The target is an anti-sigma factor antagonist from Parabacteroides: MEVVIDQKGEETVIKIKGRLDTNTARECEEKVLPVWENPGVKVCVDCSDLEYVSSAGLRLFLILQKMTTAKKGSLRLIGMRNVVRETFSLTGFNALFKIEDVK

The starting binder is a nanobody (VHH): EVQLVESGGGVVQPGGSLRLSCAASGFSVRNAFLYWYRQAAGIERELIASIYDGDDTIYVDSVKGRFTISRDNSENTMYLQMNSLRAEDTGLYYCATLRNRRERLRLVWGQGTLVTVSS

A model of the two together, with the target as the first chain:
């Protein structure tokens, strides 16, 4: 698992690569937490290299959504692959997150 | 064996209240991903509320402020308190939990309990 954080204009782009399981989700959370330090943050999570999400990975996404709401920011997910998209469909997460194509 | 059994459904007037229960066996509700879904006739099941470890909760907008999800670890039971019920809340209500079975995530479902909101 690898995470890259880049500022592109007013939007912070978090790219997650590999697998989100119990250990890697914890590591990812620690690395991305500072992004929600300021109110009004606009966050884009690039999922184009995200291969797998366990229950711990799903918990991470819910934490990000809660932090975004608390800071009155915005959160969108892009580039989601079929395996992860199927997991989001199974759990009803499609209704909780703004999921968009790459761009 | 993991099992979930819903109870507490019934017929209620608009504006009324119901409390649904979801008794769990074969696992502890304490740190589980727990959900309430509902299904109106001819529609796919929709997530309406979820609860996680630390009692963090999420609700869809259509029920926020009216429904409350909770759990009682000592009784190994999850609840859904439904207030200010409306006709559009009519449907089958399912509790569910997310299970990680080696290579796949799956939801385990209860049998459902019927809620009918009508005059």
């Amino acid at each position: 698992m690898e995470v890259v954080i880049d500022q592109k204009g007013e939007e912070t782009v978090i790219k997650i690569k590999g697998r989100l399981d119990t250990n890697t989700a914890r590591e990812c959370e620690e690395k991305v937490l500072p992004v929600w330090e300021n109110p009004g943050v606009k966050v884009c999570v690039d999922c184009s290299d995200l291969e797998y999400v366990s229950s711990a990975g799903l918990r991470l996404f819910l934490i990000l959504q809660k932090m975004t709401t608390a800071k009155k920011g915005s959160l969108r997910l892009i580039g989601m692959r079929n395996v992860v998209r199927e997991t989001f469909s199974l759990t009803g997460f499609n209704a909780l997150f703004k999921i968009e194509d790459v761009k | 064996e993991v099992q979930l059994v819903e109870s507490g459904g019934g017929v209620v007037q608009p504006g009324g209240s119901l409390r649904l229960s979801c008794a769990a066996s074969g696992f502890s509700v304490r740190n589980a991903f727990l959900y309430w879904y509902r299904q109106a006739a001819g529609i796919e099941r929709e997530l309406i509320a979820s609860i996680y470890d630390g009692d963090d909760t999420i609700y869809v907008d259509s029920v926020k402020g009216r429904f409350t999800i909770s759990r009682d670890n000592s009784e190994n039971t999850m609840y859904l308190q439904m207030n200010s019920l409306r006709a559009e809340d009519t449907g089958l209500y399912y509790c569910a939990t997310l299970r990680n079975r080696r290579e796949r995530l799956r939801l385990v479902w209860g049998q459902g309990t019927l809620v009918t909101v009508s005059s």

The site combines helical target residues, including S55, L58, R59, L62, K66 and several from T87 to L96, with loop residues such as R19, Y52, V53 and S54. At the start, binder F33, Y52, I58, L98, L105 and L107 pack against this surface, while binder D53 and D56 form salt bridges to target R59 and K66. Numbering runs sequentially along each chain, without an antibody scheme, and both chains have a Y52.

All structures and binding effects described here are computed predictions, with no experiment behind them. Each trial edits the parent, the best design so far, and only an improvement replaces it.

What happens with L to Q at position 105, in CDR3? The modelled interaction stays about the same. Leucine rests against target S54, L58 and T87, whereas glutamine keeps T87 and hydrogen bonds to target Y52 and the backbone of V53. The polar contacts may offset the lost packing. The parent keeps its leucine.

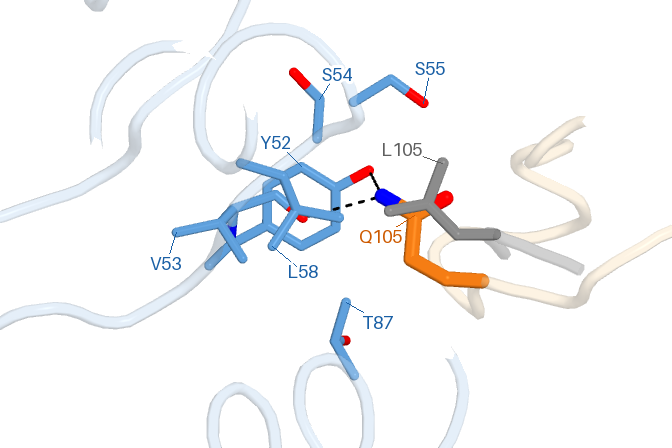
L to Q at position 105, with the old side chain gray, the new one orange, and target residues including Y52, V53 and T87 blue. Throughout, dashed lines are the polar contacts of just the one model drawn; some don't hold up in repeat predictions, and the text doesn't count them.

How does N to E at position 100, also in CDR3, fare? The modelled interaction gets much stronger, and this design becomes the parent. Asparagine only grazes target Y52. Glutamate, one carbon longer, hydrogen bonds to that tyrosine and to both the side chain and backbone of target S55, while lying against S54. Its extra reach probably makes these bonds possible. Elsewhere, binder Y52 gains a hydrogen bond to the target T91 backbone and binder I58 meets A95, while binder L105 leaves S54.

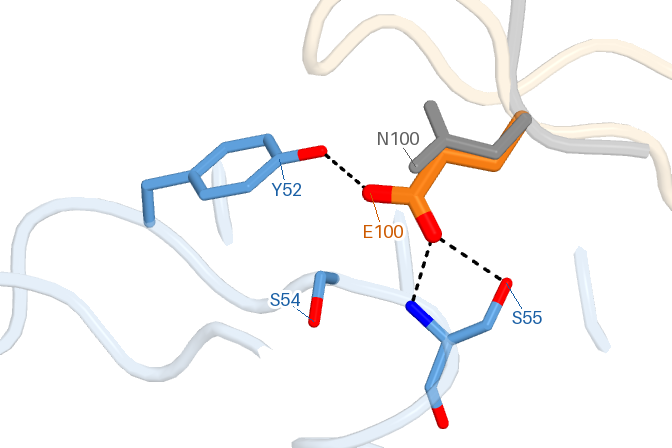
N to E at position 100, beside target Y52, S54 and S55.

What does Y to L at position 52, in the binder's CDR2, do? The modelled interface deteriorates. Tyrosine lies against target F93 and L96 and hydrogen bonds to the T91 backbone, while leucine, shorter and without a hydroxyl, contacts L62 instead. Binder E100 also loses its bonds to target S55, so the cost may extend beyond the edited position.

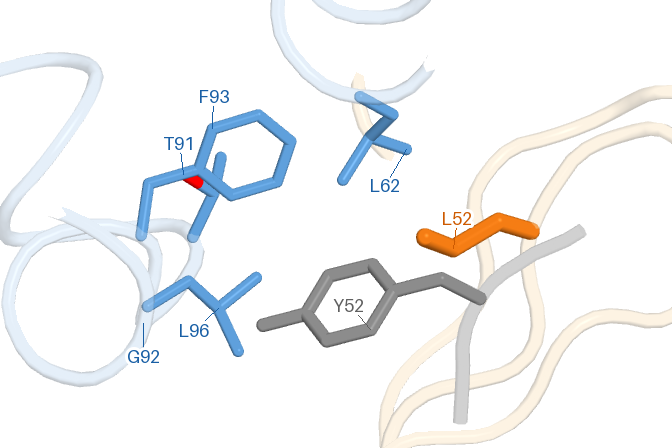
Y to L at position 52, among target L62, T91, F93 and L96.

And E to D at position 103, in CDR3? The modelled interface is essentially unchanged, so glutamate stays. Both acids form a salt bridge with target R19 and lean on target Y52. A hydrogen bond from the binder backbone to that tyrosine disappears, apparently at little cost.

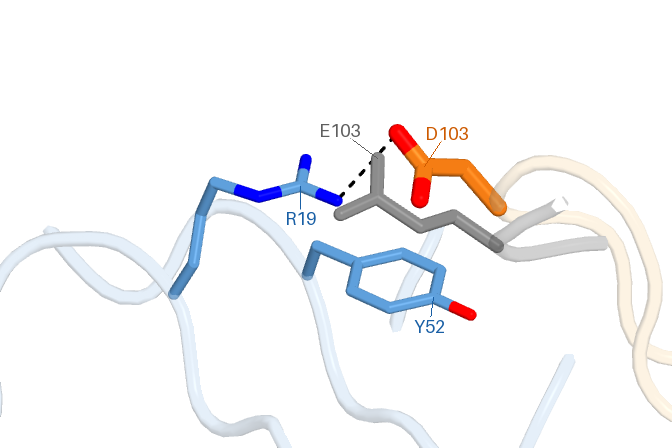
E to D at position 103, with target R19 and Y52.

What follows from L to W at position 105? The modelled interaction gets weaker. In this parent, leucine only brushes the target. Tryptophan packs against target S54, S55, L58 and T87 and hydrogen bonds to the V53 backbone. However, binder E100 loses its bonds to target S55, and E103 loses its backbone bond to target Y52. The bulky ring seems to gain its contacts at its neighbours' expense.

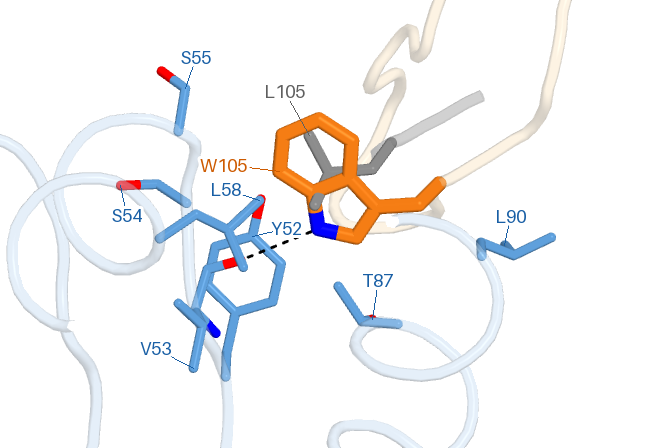
L to W at position 105, near target V53, S54, S55, L58 and T87.

How about F to L at position 33, in CDR1? The modelled interface deteriorates sharply. Phenylalanine sits among target L58, R59, L62 and F93, but leucine reaches only S55 and R59. Binder Y35 and Y52 also lose their hydrogen bonds to the target T91 backbone, although framework Y37 gains one. The broad ring probably both covers the hydrophobic patch and keeps nearby residues in position.

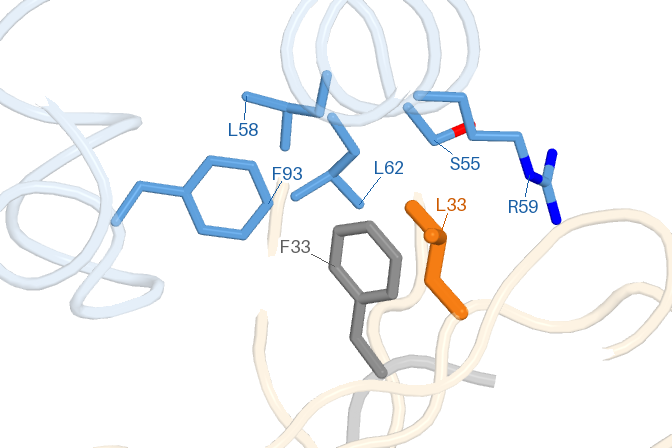
F to L at position 33, with target S55, L58, R59, L62 and F93.

What comes of D to I at position 56, in CDR2? The modelled interface improves, and the edit is carried forward. Aspartate's salt bridge with target K66 gives way to isoleucine packing against target L96, and binder L98 picks up target L90. An exposed salt bridge competes with water, so covering nonpolar surface may be worth more here.

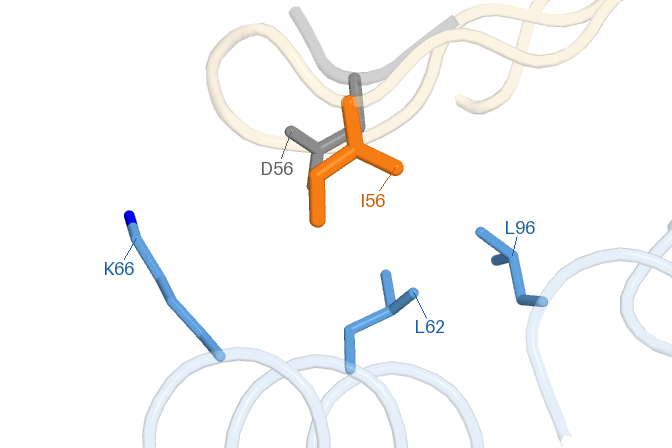
D to I at position 56, beside target L62, K66 and L96.

How does E to D at position 103 behave in this new parent? The modelled interaction holds about level, and the parent stands. This time aspartate preserves the backbone hydrogen bond to target Y52, along with the packing there and the R19 salt bridge. Either acid appears to serve.

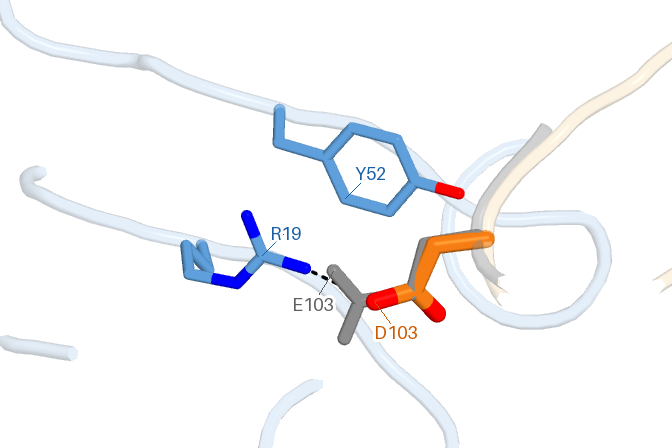
E to D at position 103, next to target R19 and Y52.

What is the effect of E to Q at position 100? There is little change in the modelled interface, and glutamate remains. Glutamine still lies against target S54 and bonds to the side chain and backbone of S55, though the bond to target Y52 goes. Since glutamine matches glutamate in length but is neutral, reach probably matters more than charge.

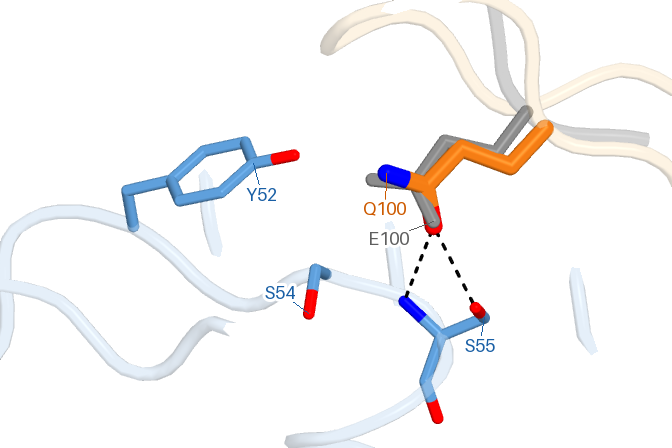
E to Q at position 100, with target Y52, S54 and S55.

And I to L at position 56? The modelled interaction is about as strong as before, so isoleucine stays. Both side chains touch target L96, which suggests that this position accepts hydrophobic residues of this size however they branch.

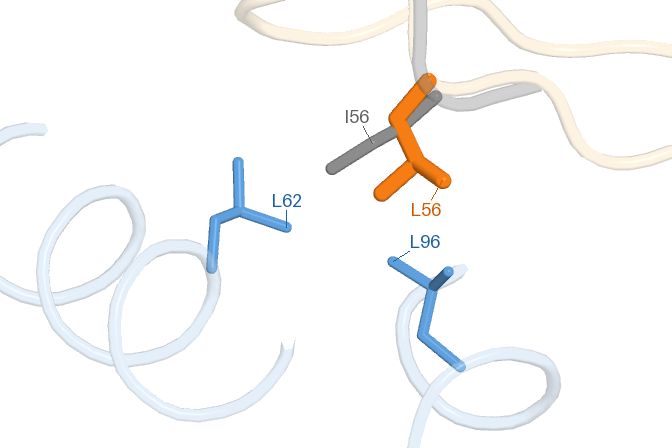
I to L at position 56, near target L62 and L96.

What happens when E to D at position 103 accompanies L to A at position 105? The modelled interaction gets much weaker. Aspartate retains the salt bridge to target R19 but loses the backbone bond to target Y52. Alanine gives up leucine's contact with target T87 and merely skims L90. Because the aspartate edit alone makes little difference to this parent, the likely cause is alanine's small size, alone or in combination with it.

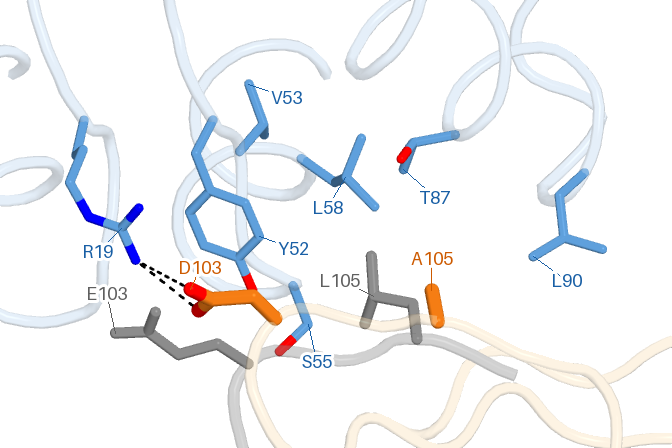
E to D at position 103 and L to A at position 105, with target residues including R19, Y52, T87 and L90.

Where does L to V at position 105 lead? The modelled interface deteriorates. Valine keeps leucine's contact with target T87 and adds L90, so the contacts do not explain the result. Taken together, the variants suggest a preference for the intermediate length of leucine or glutamine.

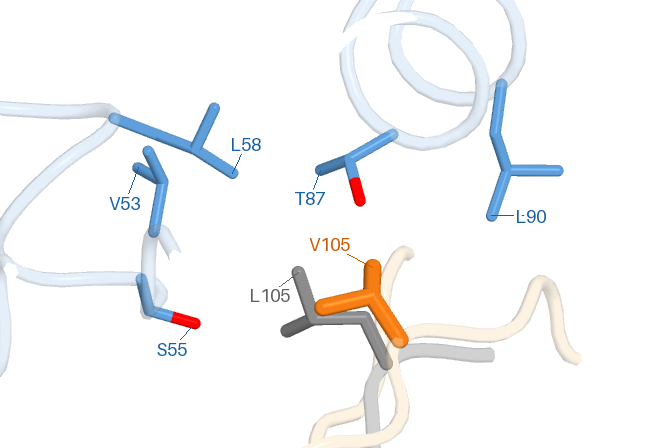
L to V at position 105, near target L58, T87 and L90.

What about D to P at position 53 together with I to W at position 58, both in CDR2? The modelled interaction gets stronger, and both edits enter the parent. Proline gives up aspartate's salt bridge to target R59 but still rests against that residue and adds L62. Tryptophan contacts target A95 and L96, as isoleucine does, and the backbone of binder G54 gains a hydrogen bond to target K66. Proline may stiffen the loop and tryptophan may cover more surface, but neither can be credited separately.

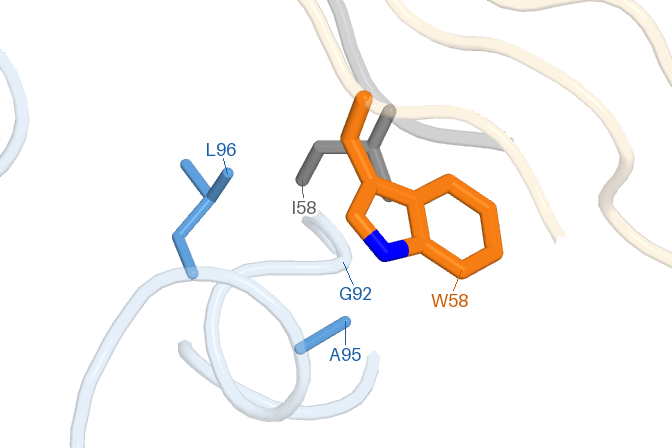
I to W at position 58, beside target G92, A95 and L96.

How does the design respond to Y to S at position 35, in CDR1? Its modelled interaction gets weaker. Tyrosine presses on target T91 and hydrogen bonds to its backbone, whereas serine, presumably too short, makes no lasting contact. Binder F33 and Y52 now touch T91, but G54 loses its bond to target K66 and I56 parts from target L96.

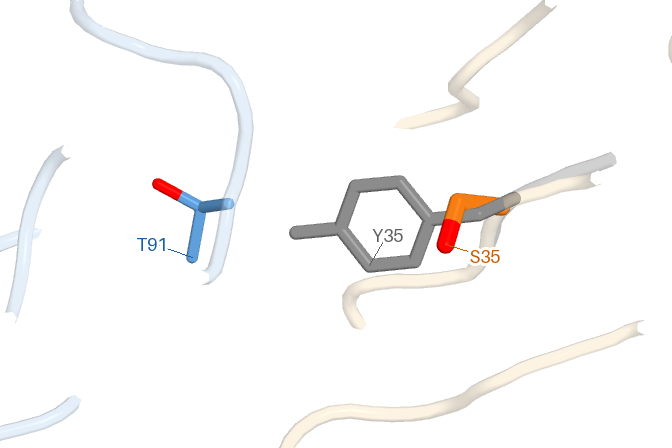
Y to S at position 35, with target T91.

What results from Y to L at position 35 plus E to W at position 103? The modelled interface deteriorates greatly. Leucine still touches target T91 but cannot replace tyrosine's hydrogen bond. Tryptophan loses the salt bridge to target R19 and the backbone bond to target Y52, which it now hardly reaches. The bond from binder G54 to target K66 goes too. These polar losses plausibly contribute, though each edit's share is unknown.

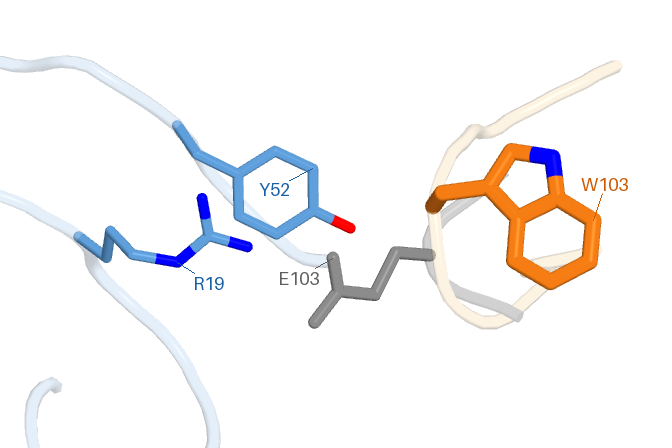
E to W at position 103, near target R19 and Y52.

What does R to N at position 106, in CDR3, bring? The modelled interaction hardly changes, and arginine is retained. Either residue makes only glancing contact with target L90. Binder L98 loses its own contact with L90, without an evident penalty.

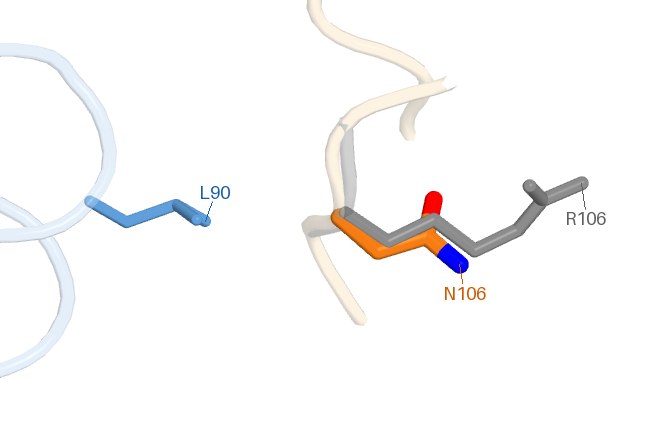
R to N at position 106, beside target L90.

How do R to S at position 30, in CDR1, and R to E at position 101, in CDR3, fare together? The modelled interface is much the same, and neither edit is kept. Neither position engages the target consistently, before or after, which probably explains why so large a shift in charge is tolerated. Binder P53 does slip away from target R59.

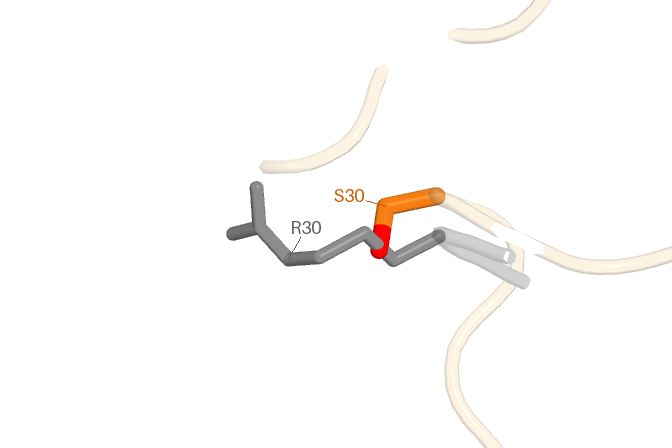
R to S at position 30, with no target residue close enough to draw.

And R to M at position 106? The modelled interaction remains comparable, leaving the parent in place. Methionine, like arginine, only brushes target L90. With charged, polar and nonpolar residues performing alike, this side chain appears peripheral.

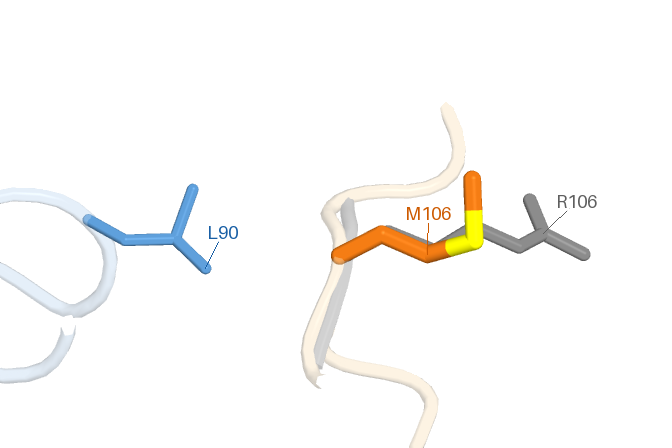
R to M at position 106, next to target L90.

What happens with Y to S at position 52, in CDR2, and L to S at position 98, in CDR3? The modelled interaction gets far weaker, and the binder shifts on the target. Position 52 trades target L62, F93, L96 and the T91 backbone bond for a contact with R59. Position 98 exchanges packing against target L90 and T91 for a hydrogen bond to S55. Binder F33 moves from target L58 and L62 to S55 and A56. Shrinking both side chains probably removes support for the original pose, though their effects cannot be separated.

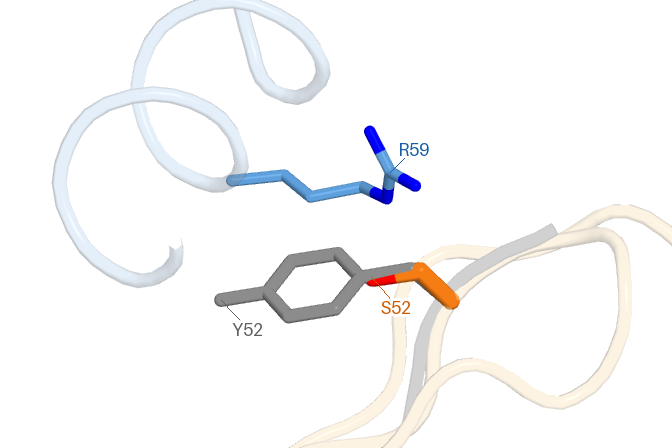
Y to S at position 52, near target R59, with the old binder laid onto the new pose.

The best design overall carries N to E at position 100, D to I at position 56, D to P at position 53 and I to W at position 58. Its modelled interaction is much stronger than that of the starting binder, and its interface is predicted with confidence.

Its sequence is: EVQLVESGGGVVQPGGSLRLSCAASGFSVRNAFLYWYRQAAGIERELIASIYPGDITWYVDSVKGRFTISRDNSENTMYLQMNSLRAEDTGLYYCATLRERRERLRLVWGQGTLVTVSS

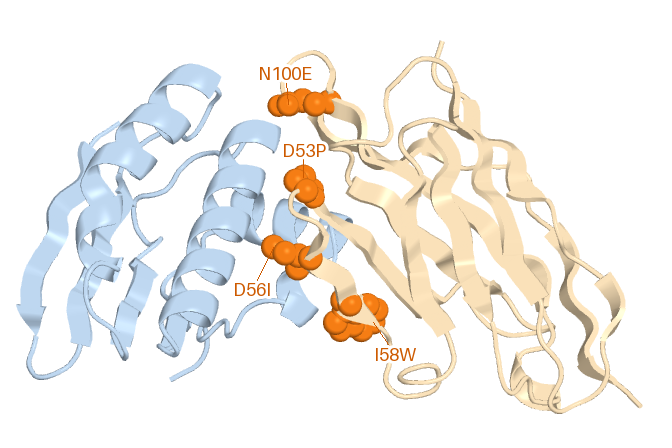
The whole final complex, with the target pale blue, the binder pale orange and the side chains that differ from the start as orange spheres.

Against this target, the predictions favor an aromatic centre. Binder F33 covers target L58, R59, L62 and F93, while tyrosines at binder positions 35 and 52 combine packing with hydrogen bonds to the target T91 backbone. Beside them, the predictions favor a hydrophobic CDR2 facing target L62, A95 and L96, with isoleucine or leucine at position 56 and the pairing of P53 with W58.

In CDR3, the favored choices are glutamate or glutamine at position 100, long enough to bond with target S55, and a medium-length residue such as leucine at position 105, near target T87. Either acid at position 103 maintains the salt bridge to target R19, while positions 30, 101 and 106 tolerate the substitutions tried. The predictions argue against replacing the central aromatics with smaller residues, and against putting either a short side chain or a bulky ring at position 105.